Designing an antibody against a bacterial cold-shock protein

The target is a bacterial cold-shock protein, from a family of small proteins that bind single-stranded nucleic acids. The site lies across several strands, a short helix and the neighboring loops.

Target sequence: MPTGTVKWFNPEKGYGAINPDDGSAEVFVHHTSISASGFRNLDEGQAVEYDVTDGPKGPQAENVTSA

The binder is an antibody Fv with a heavy chain (HC) and a light chain (LC), starting from: VH: EVQLVESGGGLVQPGGSLRLSCATSGYTLNKGNMHWMRQAPGKGLEWVAGINLRRGSTSYADSVKGRFTISVDKSKNTLYLQMNSLRAEDTAVYYCARLNDDDDDYFGHGLDVWGQGTLVTVSS VL: DIQMTQSPSSLSASVGDRVTITCRASQDIDKVLNWYQQKPGKAPKLLIYYASTLQSGVPSRFSGSGSGTDYTLTISSLQPEDFATYYCQQQLKYPLTFGAGTKVEIK

Here is the predicted structure of the unmutated complex.
Amino acid sequence: MPTGTVKWFNPEKGYGAINPDDGSAEVFVHHTSISASGFRNLDEGQAVEYDVTDGPKGPQAENVTSA
Amino acid sequence: EVQLVESGGGLVQPGGSLRLSCATSGYTLNKGNMHWMRQAPGKGLEWVAGINLRRGSTSYADSVKGRFTISVDKSKNTLYLQMNSLRAEDTAVYYCARLNDDDDDYFGHGLDVWGQGTLVTVSS
Amino acid sequence: DIQMTQSPSSLSASVGDRVTITCRASQDIDKVLNWYQQKPGKAPKLLIYYASTLQSGVPSRFSGSGSGTDYTLTISSLQPEDFATYYCQQQLKYPLTFGAGTKVEIK
Repeated sequence: MPTGTVKWFNPEKGYGAINPDDGSAEVFVHHTSISASGFRNLDEGQAVEYDVTDGPKGPQAENVTSA
Repeated sequence: EVQLVESGGGLVQPGGSLRLSCATSGYTLNKGNMHWMRQAPGKGLEWVAGINLRRGSTSYADSVKGRFTISVDKSKNTLYLQMNSLRAEDTAVYYCARLNDDDDDYFGHGLDVWGQGTLVTVSS
Repeated sequence: DIQMTQSPSSLSASVGDRVTITCRASQDIDKVLNWYQQKPGKAPKLLIYYASTLQSGVPSRFSGSGSGTDYTLTISSLQPEDFATYYCQQQLKYPLTFGAGTKVEIK
């Protein structure tokens, strides 16, 4: 199960990037892929679990939850 | 001025192979994404494959996975689509297109440059 | 996969009419949606990207709006050269997916 740390997240635009714990390339995260009740945003430095899929701009996160 | 010109289409029997080329000018294939779309006669547009030019990663529609390969030769500034195990349902006009991502909007500007298309006919 | 449902499938309108074409995504695509025009025998042409941003060189009578799952392309005053098929396309996730198209006929 991939894990990583949120590098940045822009709550106004609704997207950001994750630094994977395994050192692989950063992974794009869109707010529509965050699995949470309430507000769908992430904080810089937050530990997360996620699935990785291919996206139009590179690796993209799905099913993002707090670790 | 960016131009894309497809070639390599033609008539082929089921089970056969073709390689499509997309020659580019006015654009260096070193960043952004390139895509192949197809359009069966009288039908809508279908995405076939994409390649991220910086990372070299590829993605395919389920209908072509395992049979088609998208690739780039940067020295020739040319995008390719290798099509193997062709089926009648692969009959279409094939377009290459650019997804330009040279601005700070993460999603880019859509498929802003298209080639003229090349026809592939798969028929007994 | 994100399915794009486009309506109507075809329409006829007179020169000068306001034309509205809709596109619904099967899930929230947060404005990551493009519109294309295709004339018979030609490649598609990008009109609008990111739901509402007009591509350079596209006449101002074309506009786009929407958010979430519901998007609209509007032609404020239809011209004879706007006879074409129009496609929406989402760009948030692979596979990239297009609507089935809307054929606009002048008359």

Numbering runs sequentially along each chain, and residues without HC or LC belong to the target. All structures and outcomes here come from computer prediction, and none from experiment. Each candidate is made from the best design so far, the incumbent. The starting design has no reliably modelled position on the target.

What happens with HC Y106F and LC L92Y? The pair is predicted to diminish binding. One edit removes a hydroxyl from CDR-H3 and the other adds an aromatic ring to CDR-L3, but neither design is placed well enough for contacts to explain the result.

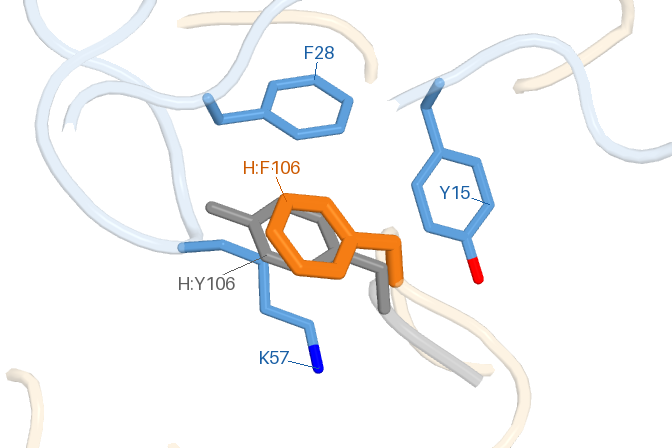
HC Y106F with Y15, F28 and K57, showing the old side chain in gray, the new in orange and target residues in blue. Throughout, dashed lines are the polar contacts of just the one model drawn; some don't hold up in repeat predictions, and the text doesn't count them.

How about HC R55N with LC Y94F? This too is predicted to diminish binding. CDR-H2 loses a positive charge and CDR-L3 a hydroxyl, while the placement stays uncertain and the cause unknown.

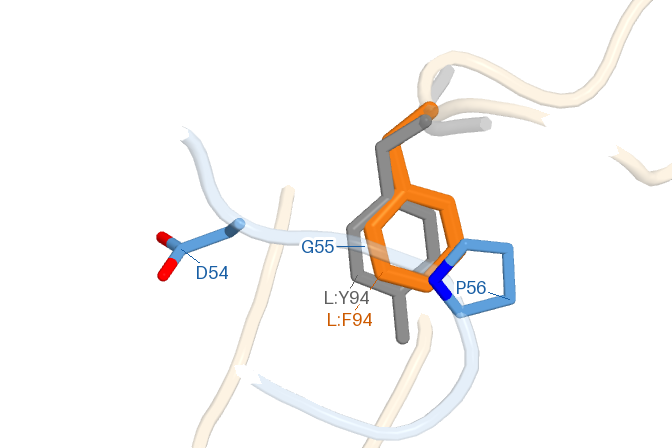
LC Y94F with target residues D54, G55 and P56.

What do HC R55L and LC D30T do? They are predicted to boost binding, and both are carried forward. A credible complex now appears: HC L55 grazes P59, while LC T30 in CDR-L1 rests against H30 and hydrogen bonds to it. Threonine's hydroxyl and methyl plausibly suit a histidine, though either edit could be responsible.

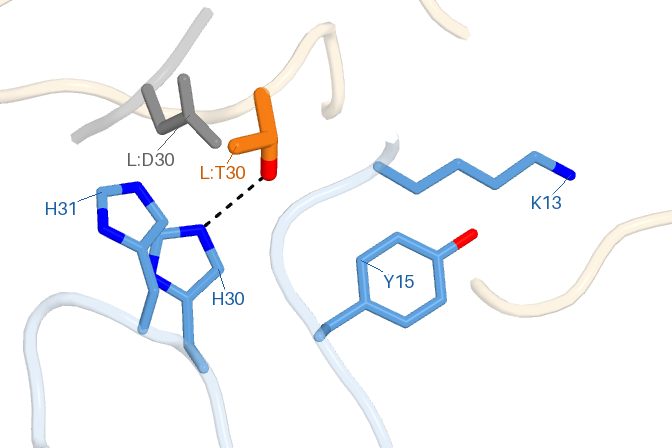
LC D30T with target residues K13, Y15, H30 and H31.

How does HC F107W fare alongside LC L96K? The candidate is predicted to diminish binding sharply. In the incumbent, HC F107 lies against Y15 and LC L96 against P56; after the edits, no dependable complex remains. A bulkier ring may not fit, or lysine's charge may be unwelcome beside a nonpolar proline.

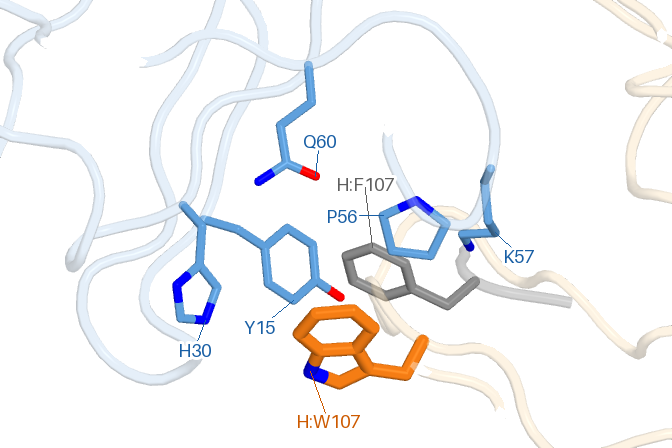
HC F107W with target residues including Y15, P56 and K57.

What follows from HC Y106L and LC I29E? Predicted binding diminishes. HC Y106 packs against W8 and F28, whereas leucine keeps only the backbone hydrogen bond to K57. LC position 29 just brushes H30 either way. The missing ring is a likely cause, although the added charge may also matter.

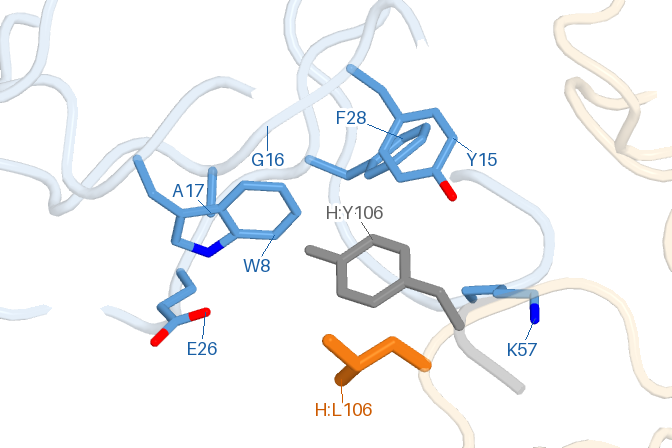
HC Y106L with target residues including W8, F28 and K57.

And HC Y106V with LC L92H? These are predicted to diminish binding greatly. Besides the tyrosine's contacts, the incumbent has LC L92 packing against H30 and making a backbone hydrogen bond to Q60. The candidate cannot be placed reliably. Valine may be too short for the aromatic patch, and histidine too polar to replace leucine.

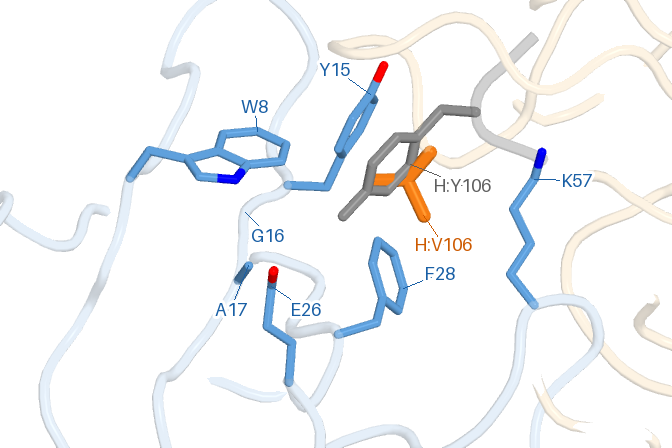
HC Y106V with target residues including W8, Y15 and F28.

What if HC Y106F comes with HC G108D? The combination is predicted to diminish binding. HC F106 keeps F28 and the backbone bond to K57, trading W8 for packing against Y15 and K57. HC G108 skims K57, while aspartate finds no lasting partner. Elsewhere, HC D105 loses its backbone hydrogen bond to K57, and LC Q27 its hydrogen bond to T32. Replacing a flexible glycine may reshape CDR-H3.

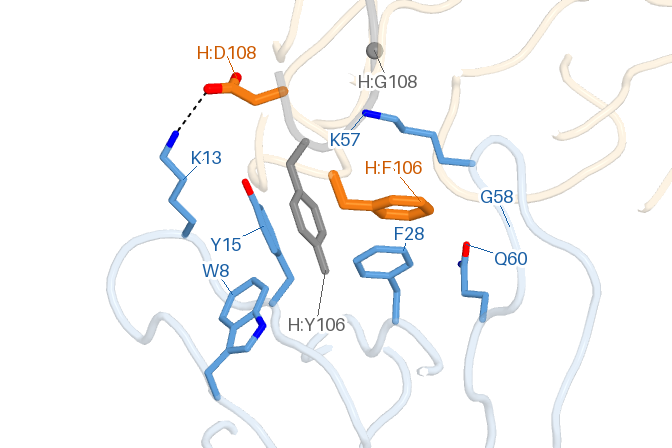
HC Y106F and HC G108D with target residues including W8, Y15, F28 and K57.

Where do LC Y50M and LC Q91I lead? They are predicted to boost binding, giving a new incumbent. Both positions are marginal: LC Y50 in CDR-L2 brushes K13 and Y15, methionine only Y15, and LC position 91 grazes P56 before and after.

The effect may therefore be indirect. HC L99 gains packing against K57, HC N100 gains a backbone hydrogen bond to it, and HC D105 swaps its backbone bond to K57 for a hydrogen bond to Y15. Meanwhile, HC Y106 lets go of W8, and LC Q27 of T32.

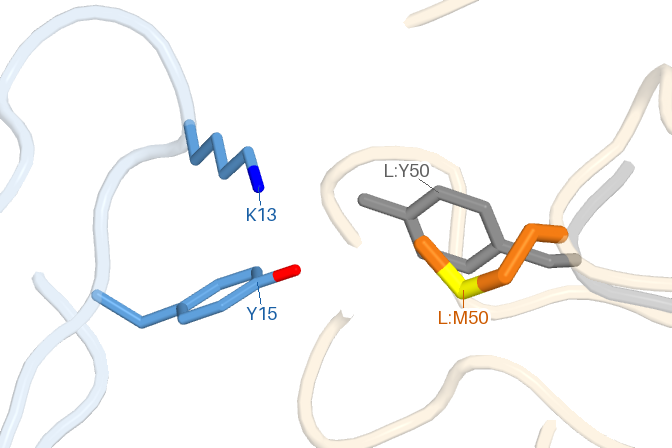
LC Y50M with target residues K13 and Y15.

What comes of HC D101E plus LC L92F? Predicted binding diminishes steeply. Beforehand, HC D101 lightly touches K57, and LC L92 sits against F28 and H30 with a backbone bond to Q60. Afterward, the antibody has no trustworthy placement. Both side chains grow, so crowding is one possibility.

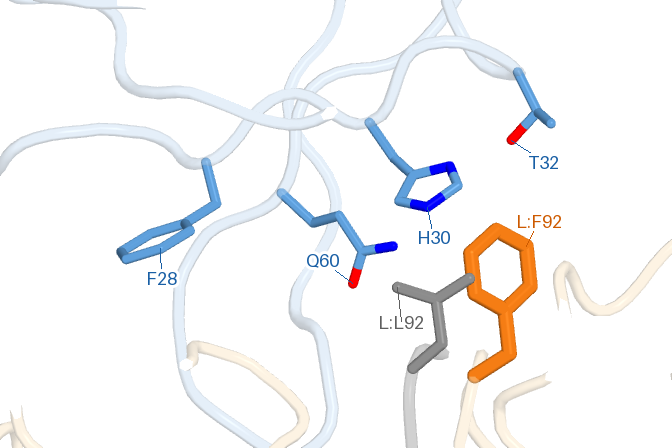
LC L92F with target residues F28, H30, T32 and Q60.

How do LC Y94F and LC L96V compare? They are predicted to diminish binding substantially. LC F94 still lies along D54, G55 and P56, and LC V96 still meets P56. However, HC N33 loses its hydrogen bond to the P56 backbone, and HC L99 its packing against P56 and K57. HC Y106 gains a backbone bond to K57, and LC I91 packs against P56. This mixed exchange does not clearly explain so large a drop.

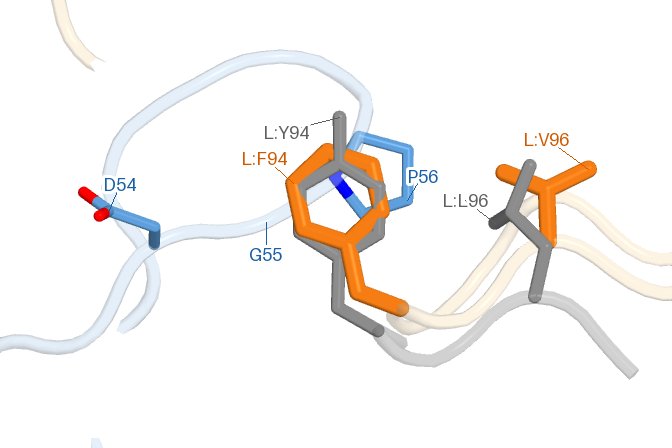
LC Y94F and LC L96V with target residues D54, G55 and P56.

What about HC N100D with LC I91W? This candidate is predicted to boost binding and becomes the incumbent. HC position 100 gives up its backbone bond to K57 and has no steady contact, while tryptophan, like isoleucine, only grazes P56.

Elsewhere, HC Y106 gains packing against W8 and Y15 and a backbone bond to K57. HC L99 loses its packing against P56 and K57, and HC D105 its bond to Y15. Better seating of the tyrosine may outweigh those losses.

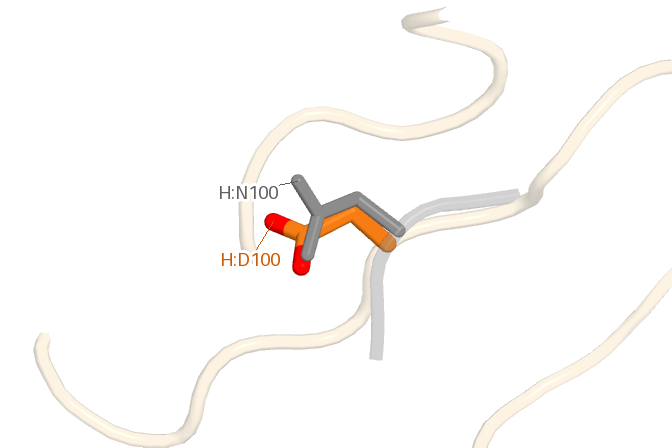
HC N100D, with no target residue close enough to draw.

Does it matter if the edits are HC L99I and LC L96I? Yes, they are predicted to diminish binding severely. HC L99 brushes P56 and LC L96 packs against it, but neither isoleucine holds a contact. New packing by LC T30 against K13, and by LC W91 against P56 and K57, does not compensate. Branching nearer the backbone may be a poor fit here.

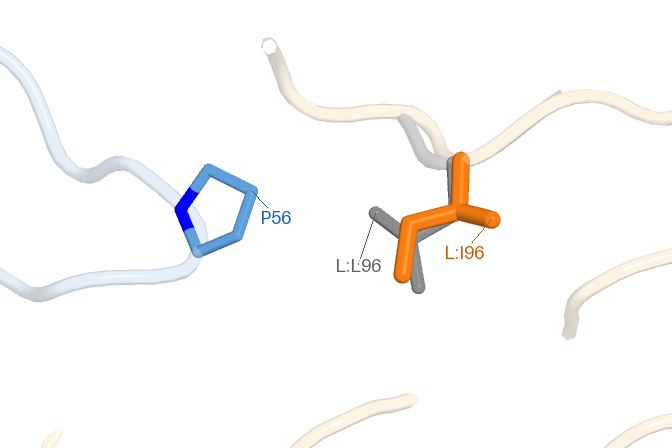
LC L96I with target residue P56.

What is the effect of HC L55I and HC D101K? Binding is predicted to diminish by a wide margin. HC L55 rests on P59, a contact isoleucine loses. In this incumbent, HC D101 makes a salt bridge and a backbone hydrogen bond with K57; lysine merely packs there, bringing like charges together at a probable cost. HC Y106 also loses Y15.

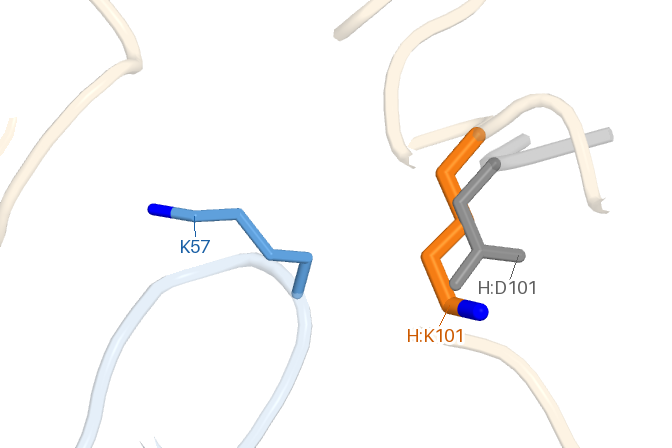
HC D101K with target residue K57.

How does HC D101M do with LC L96F? The pair is predicted to diminish binding heavily. Methionine packs against K57 without the salt bridge or backbone bond. Phenylalanine keeps leucine's contact with P56, while LC T30 loses its packing against Y15. Nonpolar contact seems a poor substitute for charge pairing, though the larger ring may contribute.

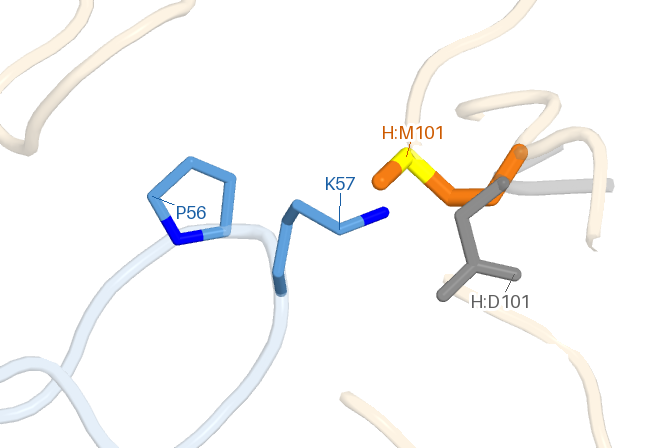
HC D101M with target residues P56 and K57.

And HC L55V with HC Y106F? Predicted binding is essentially unchanged, so the incumbent stays. Valine packs against G58 instead of P59. Phenylalanine preserves the tyrosine's contacts with W8, Y15, F28 and K57, backbone bond included, suggesting that the hydroxyl is dispensable in this setting. HC R54 adds a hydrogen bond to the K57 backbone, and HC D101 adds packing against K57.

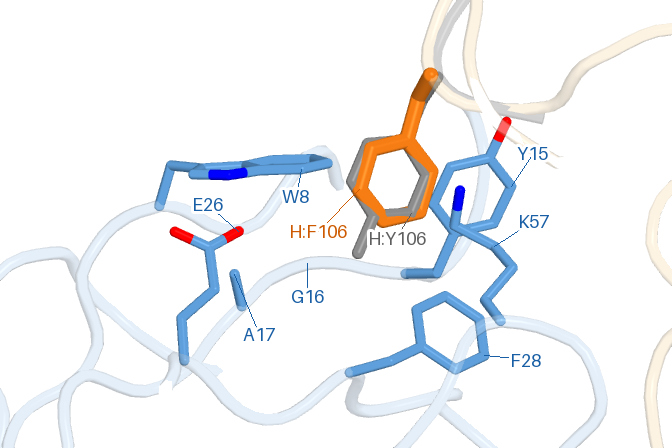
HC Y106F with target residues including W8, Y15, F28 and K57.

The best design carries HC R55L, HC N100D, LC D30T, LC Y50M and LC Q91W. It has a confidently modelled interface and is predicted to bind far better than the start.

Its sequence is: VH: EVQLVESGGGLVQPGGSLRLSCATSGYTLNKGNMHWMRQAPGKGLEWVAGINLRLGSTSYADSVKGRFTISVDKSKNTLYLQMNSLRAEDTAVYYCARLDDDDDDYFGHGLDVWGQGTLVTVSS VL: DIQMTQSPSSLSASVGDRVTITCRASQDITKVLNWYQQKPGKAPKLLIYMASTLQSGVPSRFSGSGSGTDYTLTISSLQPEDFATYYCQQWLKYPLTFGAGTKVEIK

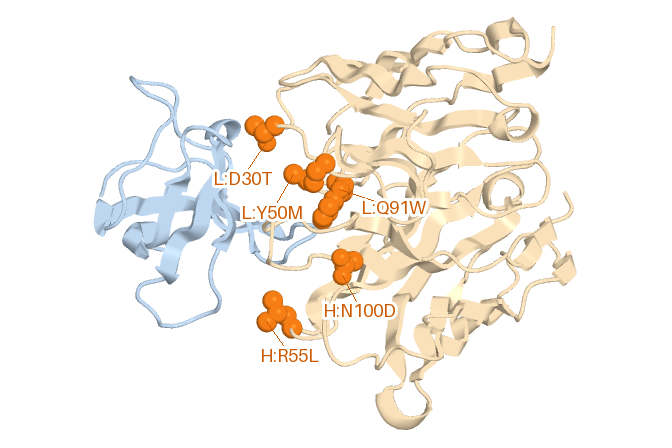
The final complex, with the target in pale blue, the binder in pale orange and side chains that differ from the start as orange spheres.

For this target, the predictions favor aromatic rings at HC 106 and HC 107 against Y15, F28 and K57, with HC 106 also reaching W8. They favor aspartate at HC 101 to pair with K57, and LC Y94 and LC L96 around P56. A small polar residue at LC 30 and leucine at LC 92 suit H30, while a modest nonpolar residue at HC 55 meets G58 or P59. LC D28 hydrogen bonds to H31 and LC K93 pairs with E62, though neither is tested by an edit.

Because the edits come in pairs, each preference is an inference. With that caution, the predictions advise against removing the ring at HC 106, enlarging HC F107, or replacing HC D101, HC G108, LC L92 or LC L96. At HC 101 and LC 96, even close chemical relatives appear only in candidates with much weaker predicted binding.